# Nanobody replacements against a glutaredoxin-like protein

The target is a glutaredoxin-like protein from Saccharomycetaceae.

Target sequence: MIQRVFSRSIHYSRPAQNLNNVRLTLFSKANCGLCTKAKTVLSSVLEEDKYKDKVQLNLIDIDSPNNKEWWDKYCFDIPVLHIENNKSGEISKIFHKMTESEVKDGIHEME

Starting nanobody, numbered sequentially along the chain: QLQLVESGGGLVQAGGSMRLSCAASGTISDYAMGWHRQAPGKQRELVARIVDGDTIYDDSVKGRFTISRDNTKNTVYLQMNSLKVEDTAVYYCAASEGTRFFSSRRYKYWGQGTQVTVSS

All structures and effects on binding are computer predictions rather than measurements.

## I56W and F101I

The first candidate combines I56W in the nanobody's CDR2 with F101I in CDR3, and computed binding goes down. In the starting design, I56 rests against target D77, F95 and H96, while F101 lies against target S92, I94, E102 and G106. The candidate cannot be placed reliably on the target, so its contacts are unknown.

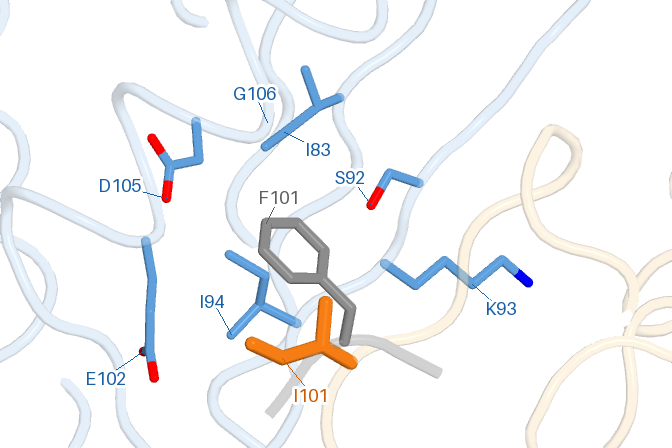
F101I is shown near target S92, I94, E102 and G106, with the old side chain gray, the new one orange and target residues blue. The close-ups each come from a single predicted structure, whose polar contacts are dashed; only those that persist from model to model count as bonds in the text.

## F101I

With F101I alone, computed binding is essentially unchanged, and the starting design remains the current lead. Isoleucine keeps the contact with target I94 and trades S92, E102 and G106 for D105. Binder R100, F102 and R105 gain contacts that may compensate. The aromatic ring appears dispensable, which points to the bulky tryptophan as the previous candidate's problem.

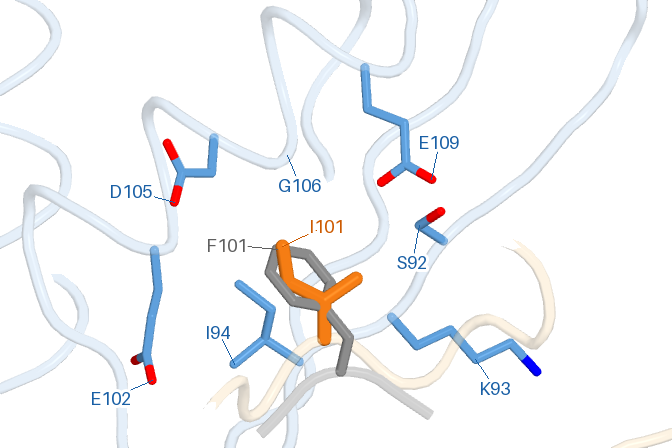
F101I is shown with target S92, I94, E102, D105 and G106.

## F101Y

F101Y makes the modelled interaction weaker. Tyrosine adds a hydroxyl to the ring that sits against target I94 and G106. No dependable arrangement emerges, but this partly nonpolar patch may lack room or a hydrogen-bond partner for the polar tip.

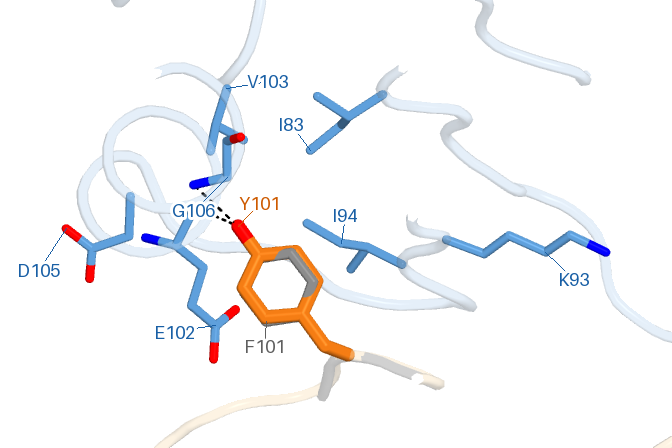
F101Y appears beside target I94, E102, V103 and G106.

## F101G

After F101G, computed binding falls sharply. Glycine removes the side chain that covers target I94 and makes the backbone more flexible. Although the resulting complex is uncertain, the contrast with isoleucine suggests that this position needs hydrophobic bulk.

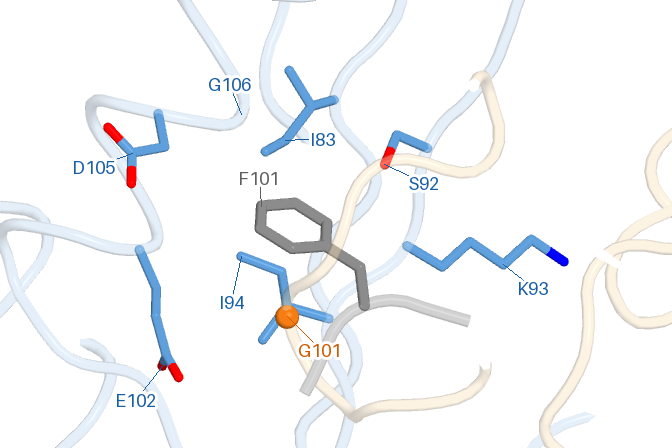
F101G is drawn with target S92, I94, E102 and G106.

## R106I

The CDR3 replacement R106I gives a much weaker modelled interaction. In the current lead, R106 forms salt bridges with D105 and E109 on a target helix. The candidate has no reliable placement, but isoleucine cannot pair with these carboxylates, which probably explains the loss.

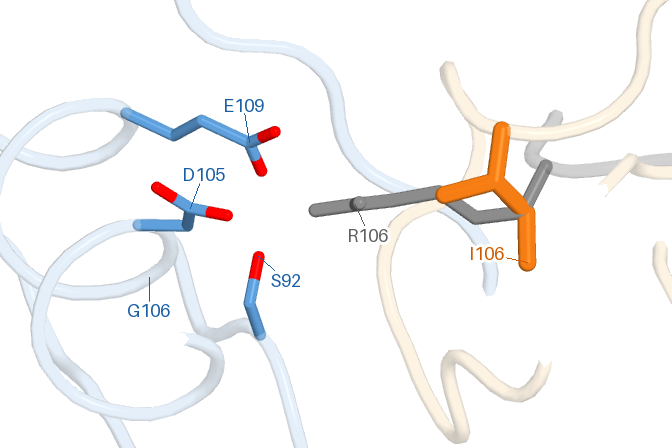
R106I is shown near target D105 and E109.

## D54Q

With D54Q in CDR2, computed binding goes down steeply. Binder D54 lies against target H96 and hydrogen-bonds to it. Glutamine is longer and neutral, so it may not reproduce that bond, though its position is unresolved.

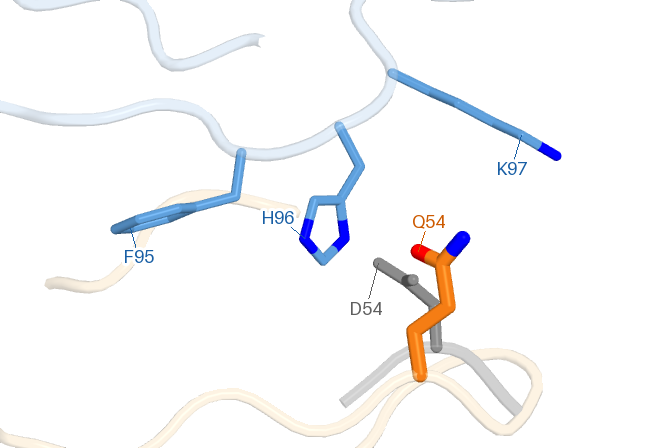
D54Q appears with target F95, H96 and K97.

## R49F, T99H and R105L

This candidate carries R49F in CDR2 with T99H and R105L in CDR3, and the modelled interaction gets weaker. Binder R49 and T99 only graze target F95 and E102, respectively, whereas R105 forms salt bridges with target E90 and E109. Losing those bridges is a plausible cause, but the replacements are not separated and the new geometry is uncertain.

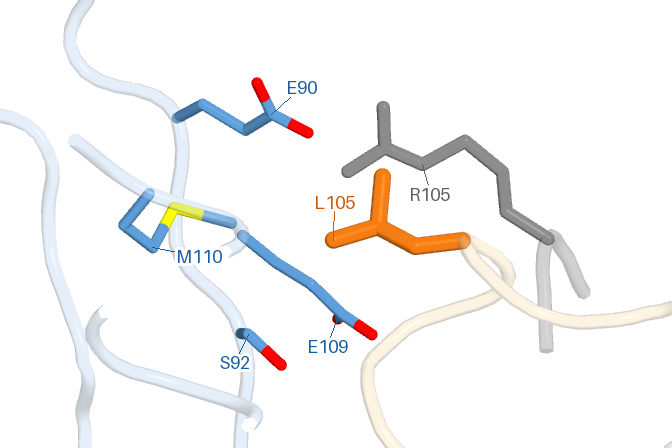
R105L is drawn beside target E90, S92, E109 and M110.

## T55P, I56L and R106G

Together, T55P, I56L and R106G lower computed binding greatly, leaving no trustworthy model of the complex. Glycine gives up the arginine that pairs with target D105 and E109, as R106I does. Proline may also distort CDR2 where T55 brushes target H96, and leucine may fit differently against target F95. Their separate effects are unknown.

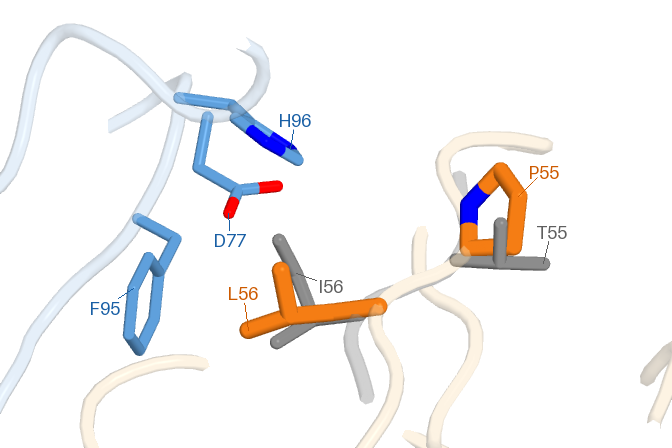
I56L and T55P are shown with target D77, F95 and H96.

## D54S and F101T

Pairing D54S with F101T makes the modelled interaction far weaker. Serine removes the carboxylate beside target H96, and threonine puts a small polar group in place of the ring on target I94. Either could be costly, and the new contacts cannot be assigned.

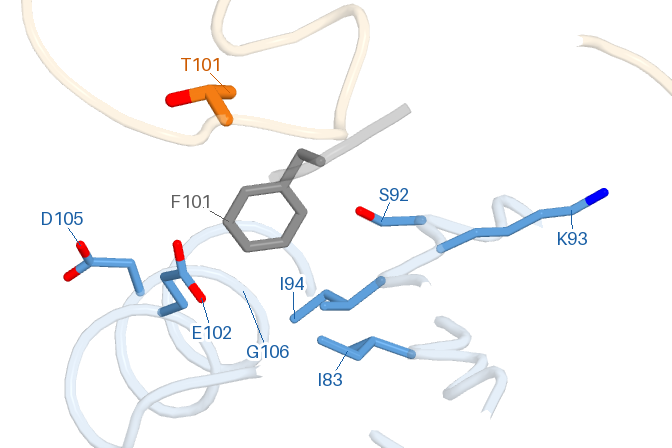
F101T appears near target S92, I94, E102 and G106.

## R100K

R100K in CDR3 sends computed binding far down. Binder R100 lies along target K97, despite their like charges, and has a backbone hydrogen bond with target E102. The lysine complex is poorly defined, but charge is conserved, so arginine's reach or flat guanidinium group probably matters.

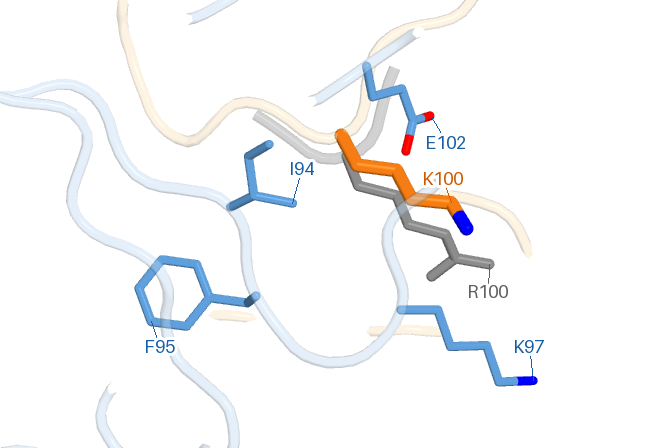
R100K is drawn with target I94, F95, K97 and E102.

## I56V and F101I

When I56V accompanies F101I, computed binding goes up, and this candidate becomes the current lead. Valine keeps the contact with target F95 and gives up D77 and H96. Binder I101 again meets target I94 and D105, R100 gains packing against target E102, and R106 loses its salt bridge to target D105.

Since F101I alone is neutral, valine probably supplies the gain, at least alongside I101. A compact side chain may fit better beside target F95, even though it touches less of the surface.

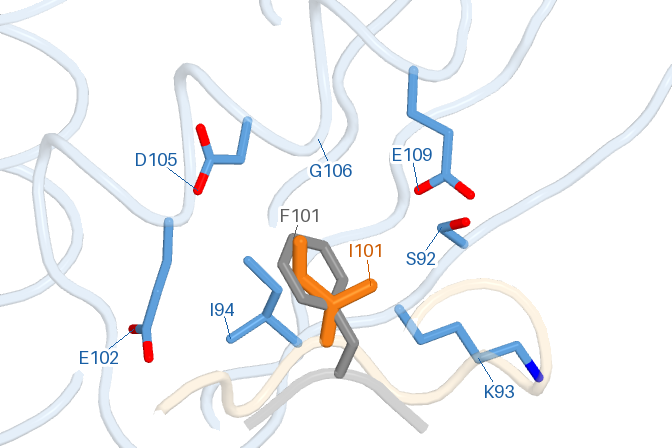
F101I is shown among target S92, I94, E102 and D105.

## M33V

Adding M33V in CDR1 strengthens the modelled interaction, and the replacement is kept. Neither methionine nor valine touches the target consistently, so the contacts do not explain the gain.

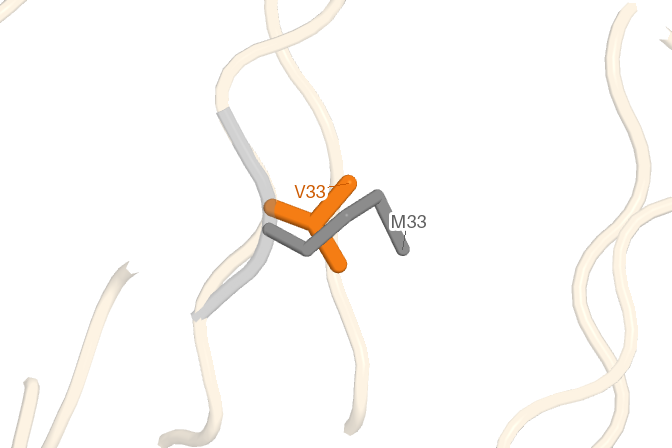
M33V is shown with no target residue close enough to draw.

## G98K

G98K in CDR3 raises computed binding and joins the current lead. Glycine only skims target E102, and lysine has no lasting target contact. Elsewhere, binder framework residue K62 gains a hydrogen bond to the backbone of target K73. The benefit may be indirect, through a less flexible loop or added positive charge facing an acidic region.

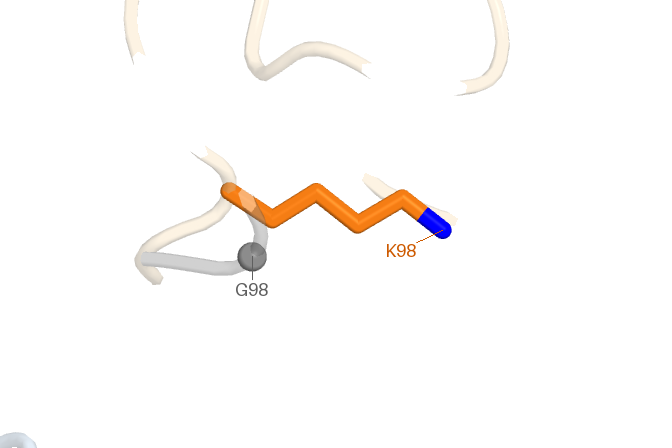
G98K appears without any target residue in drawing range.

## T99H and R100K

With T99H and R100K, the modelled interaction becomes much weaker. Binder position 99 remains at the fringe of target E102. In the current lead, R100 lies against target K97 and E102 and forms a salt bridge with E102, whereas lysine keeps only the backbone hydrogen bond. Binder R105 also loses target E109, although R106 regains its bridge to target D105. The earlier result for R100K alone makes lysine the likelier cause.

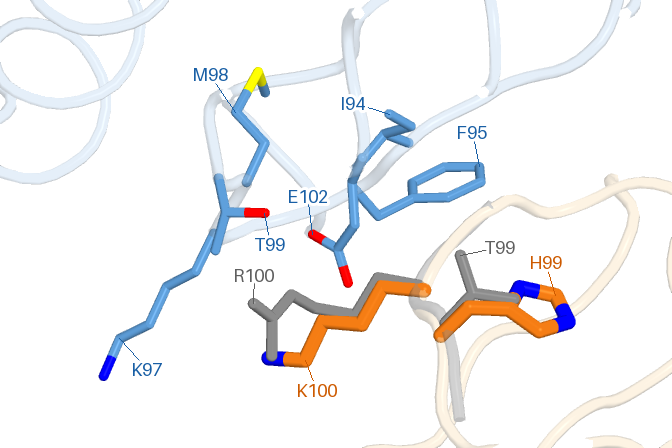
R100K and T99H are drawn with target I94, F95, K97 and E102.

## D30K, V51L and T99S

The combination of D30K in CDR1, V51L in CDR2 and T99S in CDR3 increases computed binding, and all three are carried forward. Binder positions 30 and 51 have no persistent target contact before or after, and serine, like threonine, only brushes target E102. Binder R105 even loses its salt bridge with target E109. These contacts do not account for the gain, and no single replacement can be credited.

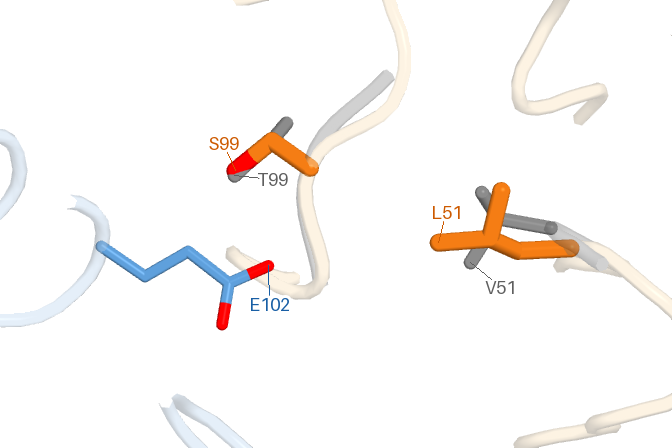
T99S and V51L are shown with target E102.

## R100K and R105K

Introducing R100K and R105K causes a large drop in computed binding. Binder K100 still touches target E102 but loses the salt bridge, the backbone hydrogen bond and the contact with target K97. Binder K105 preserves the salt bridge to target E90 and rests against E90 and E109, so position 100 is the more probable source of the loss.

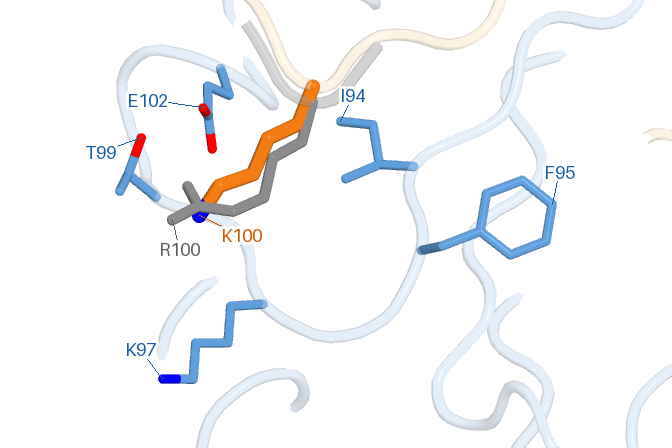
R100K appears beside target I94, F95, K97 and E102.

## R100K and R105H

R100K with R105H leaves the modelled interaction far weaker than in the current lead. Lysine again retains only packing against target E102. Histidine, shorter than arginine and mostly neutral, touches target E90 without the salt bridge, and binder D54 loses its hydrogen bond to target H96. Any added cost of R105H cannot be separated from that of R100K.

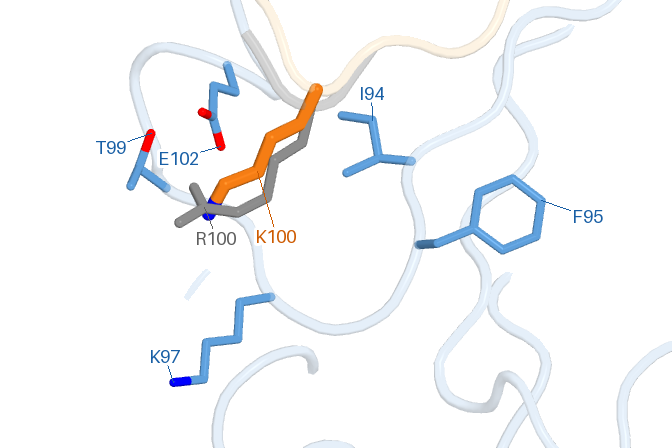
R100K is shown near target F95, K97 and E102.

## The final design and what the predictions favor

The best design carries D30K, M33V, V51L, I56V, G98K, T99S and F101I. Its computed binding is far stronger than that of the starting nanobody, and its interface is predicted with confidence.

Final sequence: QLQLVESGGGLVQAGGSMRLSCAASGTISKYAVGWHRQAPGKQRELVARILDGDTVYDDSVKGRFTISRDNTKNTVYLQMNSLKVEDTAVYYCAASEKSRIFSSRRYKYWGQGTQVTVSS

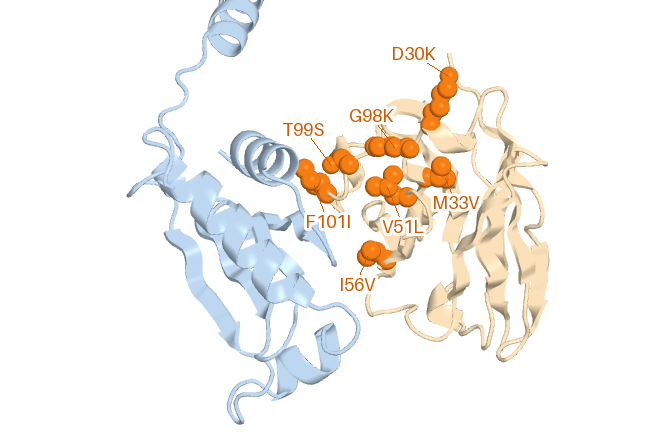
The final complex is shown with the target pale blue, the binder pale orange and side chains that differ from the start as orange spheres.

The predictions favor a binder that covers the target's K93 to F95 strand with hydrophobic side chains. Binder V56 meets F95, I101 meets I94, and F102 lies against K93 and F95 while pairing its backbone with K93. Position 56 appears to prefer compact valine, and position 101 accepts isoleucine or phenylalanine.

Around this patch, the favored binder offers arginines to the target's glutamates: R100 to E102, R105 to E90 and R106 to E109. Binder D54 hydrogen-bonds to target H96, and K62 engages target D77 and the K73 backbone. Support for F102 and K62 comes from contacts alone, since neither is varied.

The predictions argue against lysine at binder position 100, glycine or tyrosine at 101, glutamine at 54, loss of the charge at 106 and, probably, tryptophan at 56. They favor keeping the charged anchors while varying residues with little direct contact, where several of the computed gains arise.